The target is a carrier domain-containing protein from Ereboglobus, and the sequence here may cover just one domain of it. The site is a patch of helices and adjoining loops that mixes hydrophobic, polar and charged side chains.

Target sequence: MSPQQPDTNPSEKLSRYEPEVREAYARYCETGDVDAVQIVIIAMVREHLPKPSDAPITDEQKLVEDLGYDSLAVAEVVFAIEDTFGLRIETSEIMQISTVGSLKEFIAKKLGPKNE

Starting binder, a 120-residue nanobody: QVQLQESGGGLVQAGGSLRLSCAASGSTDYILSMGWYRQAPGKEREQVAGIDLLGNTIYADSVKGRFTISRDNDTVYLQMNSLKPEDTAVYYCAAKATRRGYGGRSYTYWGQGTQVTVSS

Predicted starting complex, target first:
Amino acid sequence: MSPQQPDTNPSEKLSRYEPEVREAYARYCETGDVDAVQIVIIAMVREHLPKPSDAPITDEQKLVEDLGYDSLAVAEVVFAIEDTFGLRIETSEIMQISTVGSLKEFIAKKLGPKNE
Amino acid sequence: QVQLQESGGGLVQAGGSLRLSCAASGSTDYILSMGWYRQAPGKEREQVAGIDLLGNTIYADSVKGRFTISRDNDTVYLQMNSLKPEDTAVYYCAAKATRRGYGGRSYTYWGQGTQVTVSS
């Protein structure tokens, strides 16, 4: 009997998230639906809040001034995004992101606007 | 490991200007912030200026209005204007960095320092 042990897969990386987030990620993986990515991004932003909160997160909110992010929290959410979606995000690109909306838009552009 | 290379120090007359630069190399870690510290003989090292990944800056009260920090990726600059003899010190570049999987931990790298001497 050979042991079968998966290393790490995307579903395990999102195991601590609500089912709706995991379903959105699965839809992206199956169809390339970048709109589903927005649901995952919001969940990751919430997960990395320095002070946990259930308050709604809106596109207009600034990561630092409104959500309390510092540079370490920004780096950590970027790492999570890179690992989850297989992206590489340059430091110069991070320096241009200030709001939740700009983060969502940037990631959507990195992944492409449609299922191809 | 991150390596920091400073340049731009030297001797200048009071009222003059110098521009320091510091480039980080040798690692793919994320540089969260960069900055300058200084240490004069017989005194403790103090932070002069810092700039983080998001562009936020901090300055010591003694240099506000005279010094300007800026950052281009992993290179940081310090423009020092209206220099005073009290600014004489060894200036050290510092970088605070993290890497993926470090669970919110960070660590600081230091340059070897560059001498700034302001004569009256």

Numbering runs sequentially along each chain, with no antibody scheme. None of these binders was made or tested, so all structures and binding effects are predictions. Every edit is to the binder, and each round starts from the best design so far.

Round 1 changes tyrosine 30 to valine in CDR1. The tyrosine lies against the target's Ala75, Phe79 and Ile94 and hydrogen bonds to the Ile89 backbone. With valine, the predicted hold on the target tightens, and the edit is kept. Val30 touches only Phe79, but the binder's Arg100 takes over the bond to Ile89 and meets target Arg88, giving up a salt bridge to Asp83. Binder Leu53 also reaches target Met95. Removing the bulky ring probably lets the neighbours settle in.

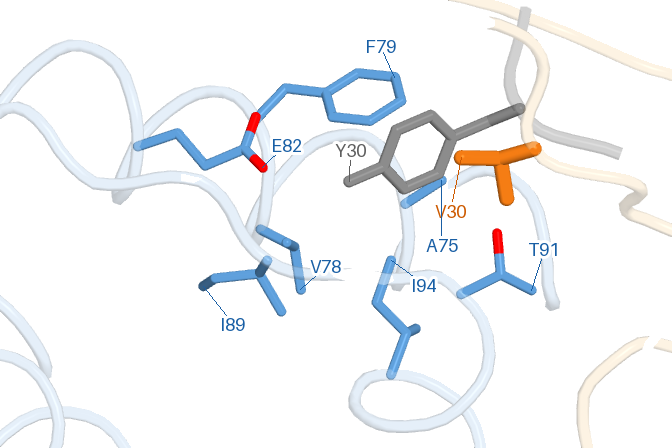
Tyrosine 30 to valine near target Ala75, Phe79, Ile89 and Ile94, with the old side chain gray, the new one orange and target residues blue. Here and below, any dashes link polar atoms that lie close in one sampled model; the text goes by what most predictions agree on, which may be fewer bonds.

Round 2 tries leucine 53 to isoleucine in CDR2. The leucine contacts the target's Ser71, Ile94 and Met95, with a backbone hydrogen bond to Ser71. Predicted affinity comes out about even with the best design so far, so leucine stays. Isoleucine keeps the packing and adds target Thr91 but loses the hydrogen bond, apparently a fair trade between similarly sized side chains.

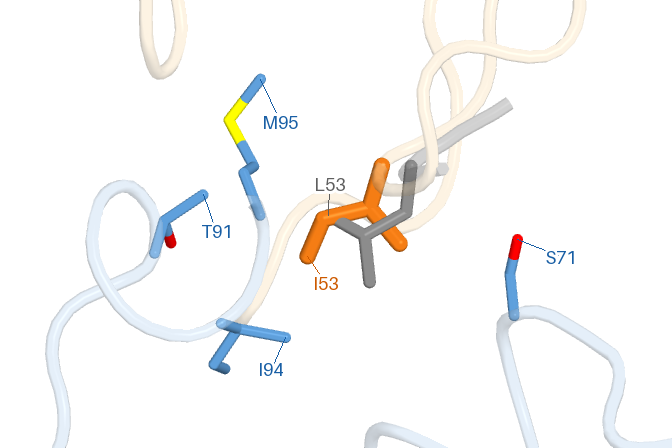
Leucine 53 to isoleucine, with target Ser71, Thr91, Ile94 and Met95.

Round 3 moves next door, changing leucine 54 to valine where the leucine rests on target Val64. Carrying valine, the binder is improved in modelled binding, and this becomes the best design so far. Val54 touches both Val64 and Val74 of the target, suggesting that a shorter hydrophobic side chain fits more neatly between them.

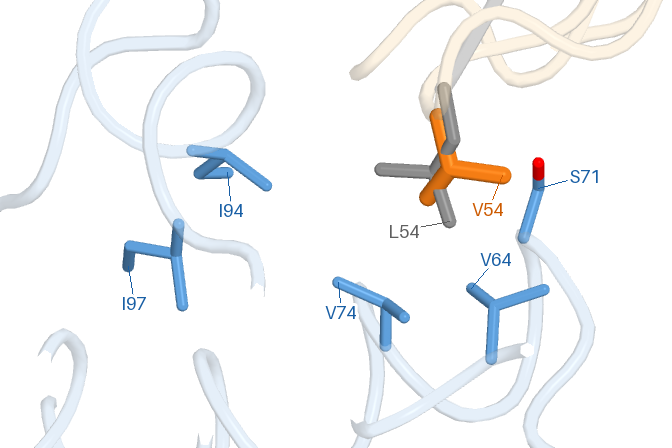
Leucine 54 to valine, with target Val64, Ser71 and Val74.

Round 4 changes arginine 99 to leucine in CDR3. The arginine only grazes target Phe79. Under this edit, the interface is expected to become much weaker, so it is dropped. Leucine grazes Phe79 too, but binder Thr98 loses target Leu72, and binder Gly104 loses its backbone hydrogen bond to target Glu76. Arg99 may help position the loop, since its direct contact hardly explains the loss.

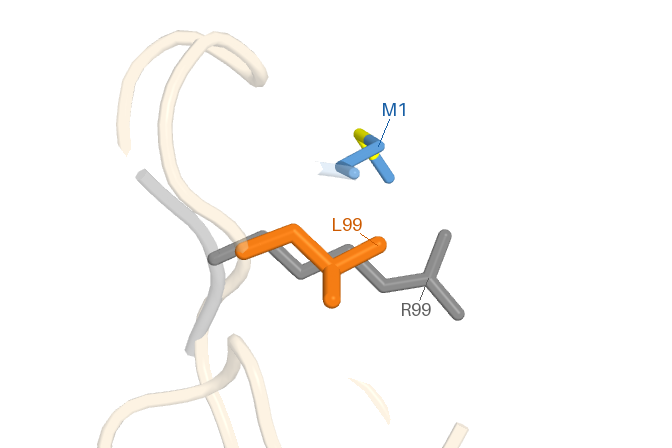
Arginine 99 to leucine, with target Met1.

Round 5 swaps arginine 100 to tyrosine. This arginine lies along the target's Phe79, Glu82 and Arg88, forms a salt bridge with Glu82 and hydrogen bonds to the Ile89 backbone, though it sits near Arg88's like charge. The computed hold loosens sharply, and arginine stays. The variant's placement is too uncertain to read contacts from, but tyrosine cannot supply the salt bridge, which is a plausible cause.

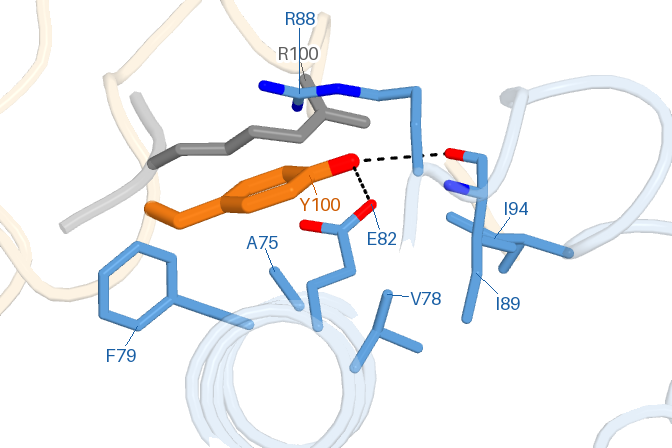
Arginine 100 to tyrosine, with target Phe79, Glu82, Arg88 and Ile89.

Round 6 pairs arginine 99 to tyrosine with glycine 103 to asparagine. The old residues lightly brush target Phe79 and Glu76, respectively. Predicted affinity comes out behind, and neither edit is kept. Tyr99 still only brushes Phe79, and Asn103 has no lasting contact. Losing either the arginine's charge or the glycine's flexibility could be responsible.

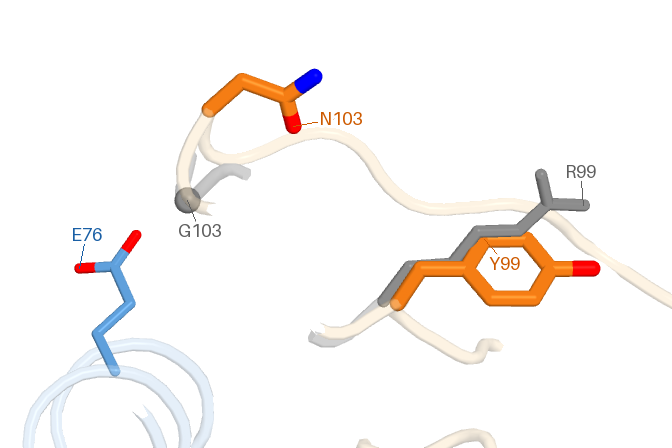
Arginine 99 to tyrosine and glycine 103 to asparagine, with target Glu76.

Round 7 makes three CDR3 edits: lysine 96 to glutamate, threonine 98 to isoleucine and tyrosine 102 to proline. Only the threonine has steady contacts, with target Leu72 and Phe79. The binder is predicted to be improved in binding, and all three carry forward. Ile98 sits on Phe79 alone, while Glu96 and Pro102 make no consistent contact. Binder Val54 gains a backbone hydrogen bond to target Ser71, though Arg100 stops packing against Glu82 and Gly104 loses its bond to Glu76. Isoleucine should suit an aromatic neighbour, but the credit belongs to the set.

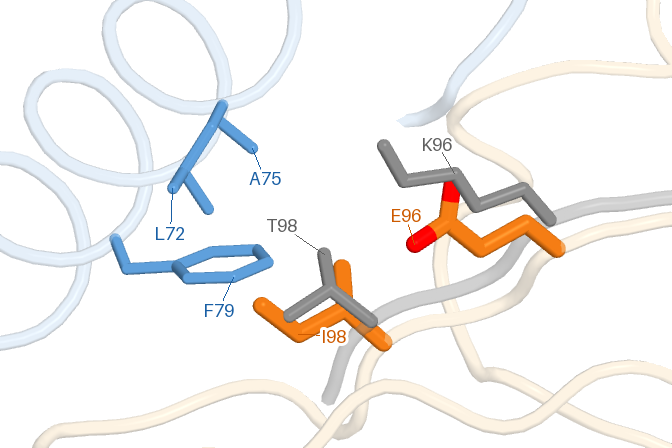
Threonine 98 to isoleucine and lysine 96 to glutamate, with target Leu72, Ala75 and Phe79.

Round 8 restores three starting residues: valine 30 to tyrosine, valine 54 to leucine and isoleucine 98 to threonine. Val30 and Ile98 both touch target Phe79, while Val54 contacts Val64, Val74 and Ser71. The modelled interface becomes far weaker, so the reversal is discarded. Tyr30 leaves Phe79 for target Ala75, Val78, Ile94 and Glu82, and Thr98 merely skims Leu72 and Ala75. Leu54 adds target Asp70 but loses the Ser71 bond, and binder Leu53 slips off Met95. The result agrees with the earlier gains from the two valines without separating the three edits.

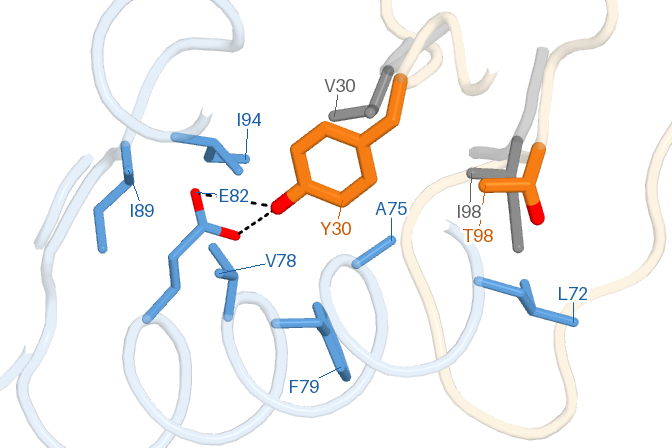
Valine 30 to tyrosine and isoleucine 98 to threonine, with target Leu72, Ala75, Phe79 and Glu82.

Round 9 changes threonine 28 to asparagine in CDR1, where threonine makes glancing contact with target Arg88. The predicted hold is essentially unchanged, and threonine stays. Asn28 hydrogen bonds to Arg88, but a bond that presumably competes with water may be worth little.

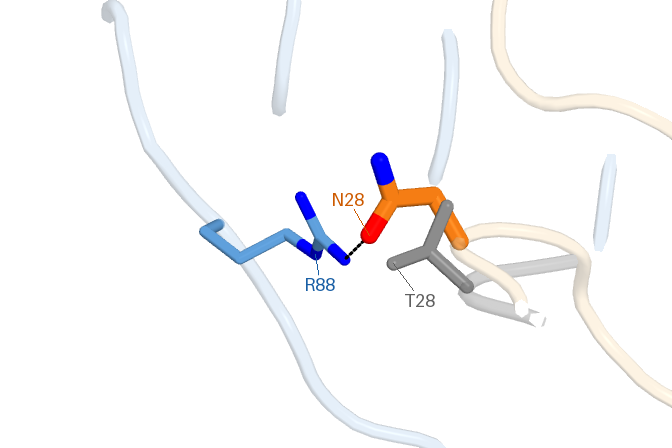
Threonine 28 to asparagine, with target Arg88.

Round 10 combines leucine 32 to lysine with aspartate 52 to proline. Leu32 leans on target Ser71 and Leu72, and Asp52 both touches and hydrogen bonds to Ser71. Computed affinity falls behind the best design so far, and the pair is dropped. Lys32 gains a backbone bond to Ser71 but loses the packing, while Pro52 scarcely reaches it. The cost could come from the lost hydrophobic contact, the lost aspartate bond or both.

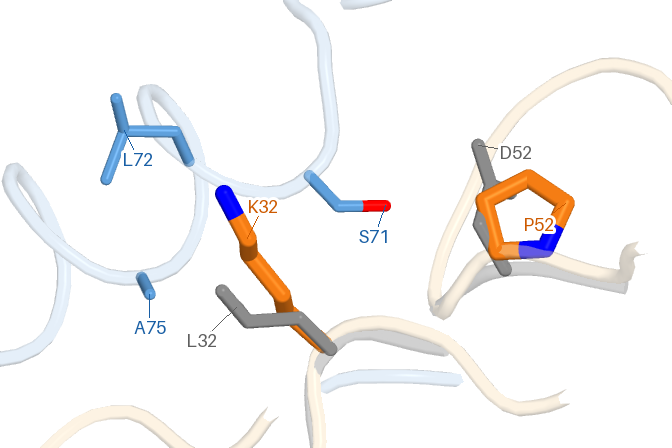
Leucine 32 to lysine and aspartate 52 to proline, with target Ser71, Leu72 and Ala75.

Round 11 changes valine 30 to leucine, arginine 99 to threonine and arginine 100 to methionine. All three old residues touch target Phe79, Arg99 only faintly, and Arg100 also bonds to Glu82 and Ile89. The binder is heavily impaired in predicted binding, so none is kept. Leu30 spreads onto target Ala75, Thr91 and Ile94, Thr99 remains marginal, and binder Leu32 loses Leu72. Met100 lies against Phe79 and Glu82 without either polar bond. Blame cannot be assigned, though replacing either arginine alone was already costly.

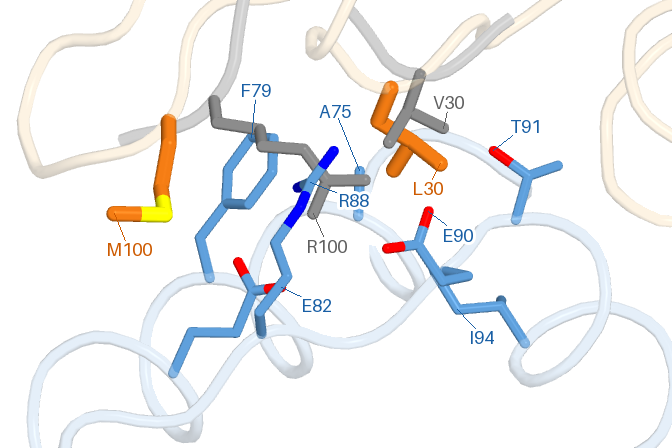
Arginine 100 to methionine and valine 30 to leucine, with target Ala75, Phe79, Glu82 and Ile94.

Round 12 tries leucine 53 to phenylalanine. The leucine packs against target Ile94 and Met95, and its backbone bonds to Ser71. The interface is expected to become much weaker, and leucine stays. The ring adds contacts with target Ser71, Val74 and Ala75, yet binder residues 52, 53 and 54 all lose their hydrogen bonds to Ser71. Since isoleucine was tolerated, the extra bulk probably pushes the loop out of position.

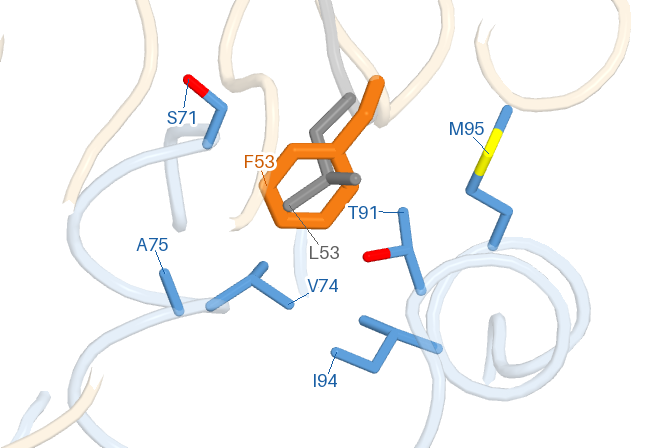
Leucine 53 to phenylalanine, with target Ser71, Val74, Ala75, Ile94 and Met95.

Round 13 repeats leucine 53 to phenylalanine and adds isoleucine 98 to tyrosine. Leu53 starts with the same contacts, and Ile98 rests on target Phe79. The modelled hold loosens greatly, and both are set aside. Tyr98 covers target Leu72, Ala75, Glu76 and Phe79 and hydrogen bonds to Glu76, but binder residues 53 and 54 again lose their Ser71 bonds. Phenylalanine alone could account for the loss, so all we learn about tyrosine is that it doesn't rescue it.

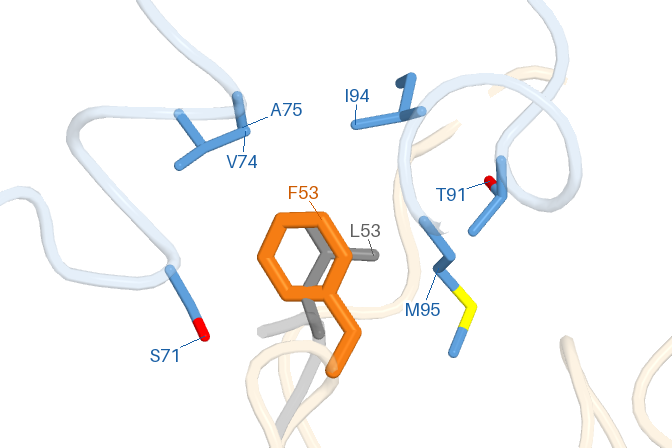
Leucine 53 to phenylalanine, with target Ser71, Val74, Ile94 and Met95.

Round 14 changes asparagine 56 to arginine in CDR2 and serine 106 to proline in CDR3. Neither old residue touches the target consistently. Predicted affinity comes out ahead, and both edits join the best design so far. Arg56 just reaches target Val64 and Tyr69, and Pro106 just reaches Leu72. Such light contacts explain little. Arginine might complement this acidic target, or proline might stiffen the loop.

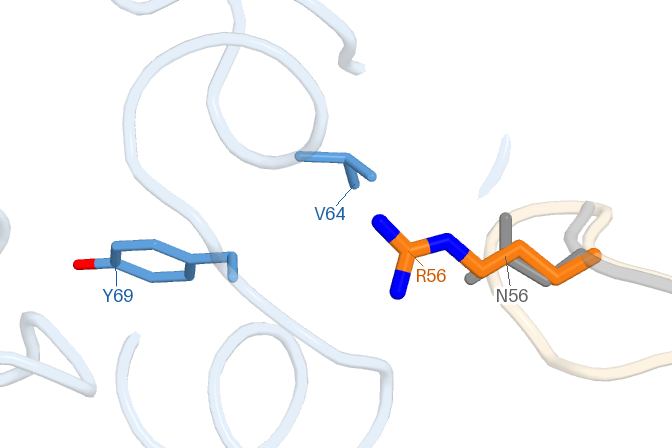
Asparagine 56 to arginine, with target Val64 and Tyr69.

Round 15 brings threonine 28 to aspartate, methionine 34 to leucine and tyrosine 107 to glutamate. Thr28 now rests against target Arg88, and the other two have no stable contact. The binder is about unchanged in computed binding, so the edits are left out. Despite its opposite charge, Asp28 only skims Arg88, and Leu34 and Glu107 stay clear of the target, which may be why little changes.

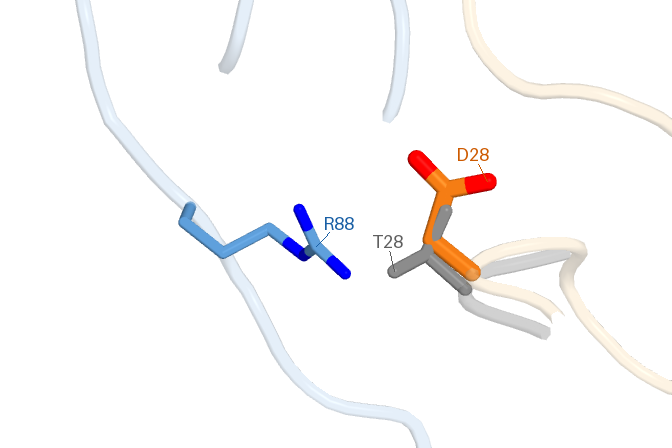
Threonine 28 to aspartate, with target Arg88.

Round 16 changes serine 33 to alanine, tyrosine 107 to glutamate and threonine 108 to aspartate, all at positions without regular target contact. The predicted interface becomes neither stronger nor weaker, and nothing carries forward. The replacements don't engage the target either, so they probably lie outside the working interface.

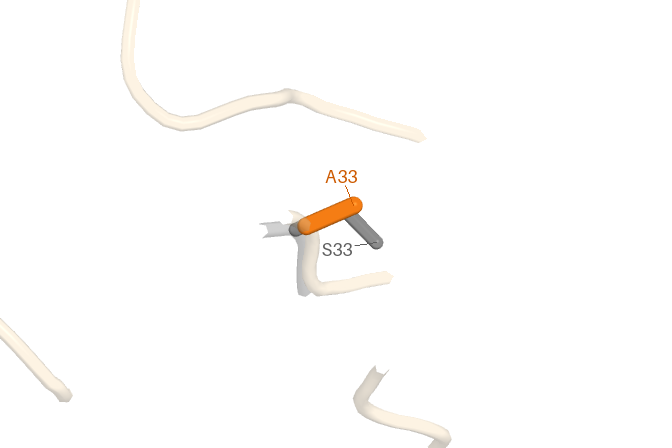
Serine 33 to alanine, with no target residue close enough to draw.

The overall best is the round 14 design, with Val30, Val54, Arg56, Glu96, Ile98, Pro102 and Pro106. It is predicted to bind far better than the start, and its interface is modelled with confidence.

Final sequence: QVQLQESGGGLVQAGGSLRLSCAASGSTDVILSMGWYRQAPGKEREQVAGIDLVGRTIYADSVKGRFTISRDNDTVYLQMNSLKPEDTAVYYCAAEAIRRGPGGRPYTYWGQGTQVTVSS

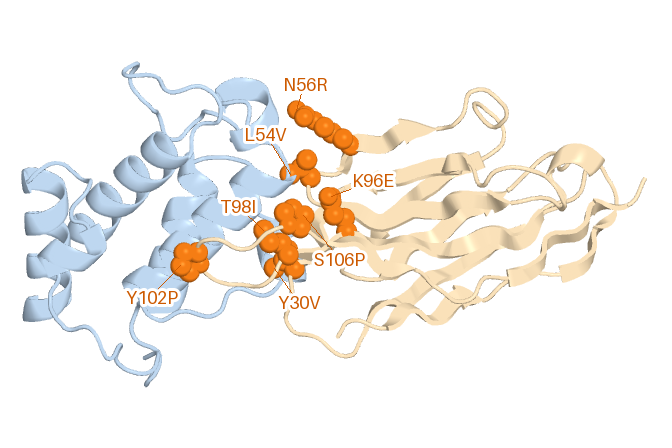
The final complex, with the target pale blue, the binder pale orange and side chains that differ from the start as orange spheres.

For this target, the predictions favor compact hydrophobic side chains around a few well-placed polar bonds. Target Phe79 is served by binder Val30 and Ile98, and by Arg100, whose positive charge pairs with Glu82 and which also bonds to the Ile89 backbone. Target Ser71 anchors CDR2 through hydrogen bonds to Asp52 and the backbones of residues 53 and 54. Position 53 wants leucine or isoleucine against target Ile94 and Met95, and position 54 wants valine against Val64. Binder Leu32 covers target Leu72, while framework Arg71 and Asn73, never edited, meet target Met95 and Ser92.

Arg56 with Pro106, and Glu96 and Pro102 with Ile98, are supported only as groups, and position 28 seems tolerant of small polar residues. The predictions argue against aromatic rings at 30 and 53, replacing Arg99 or Arg100, and putting lysine at 32 together with proline at 52. Be wary of any larger side chain that gains contacts at the expense of its neighbours' hydrogen bonds.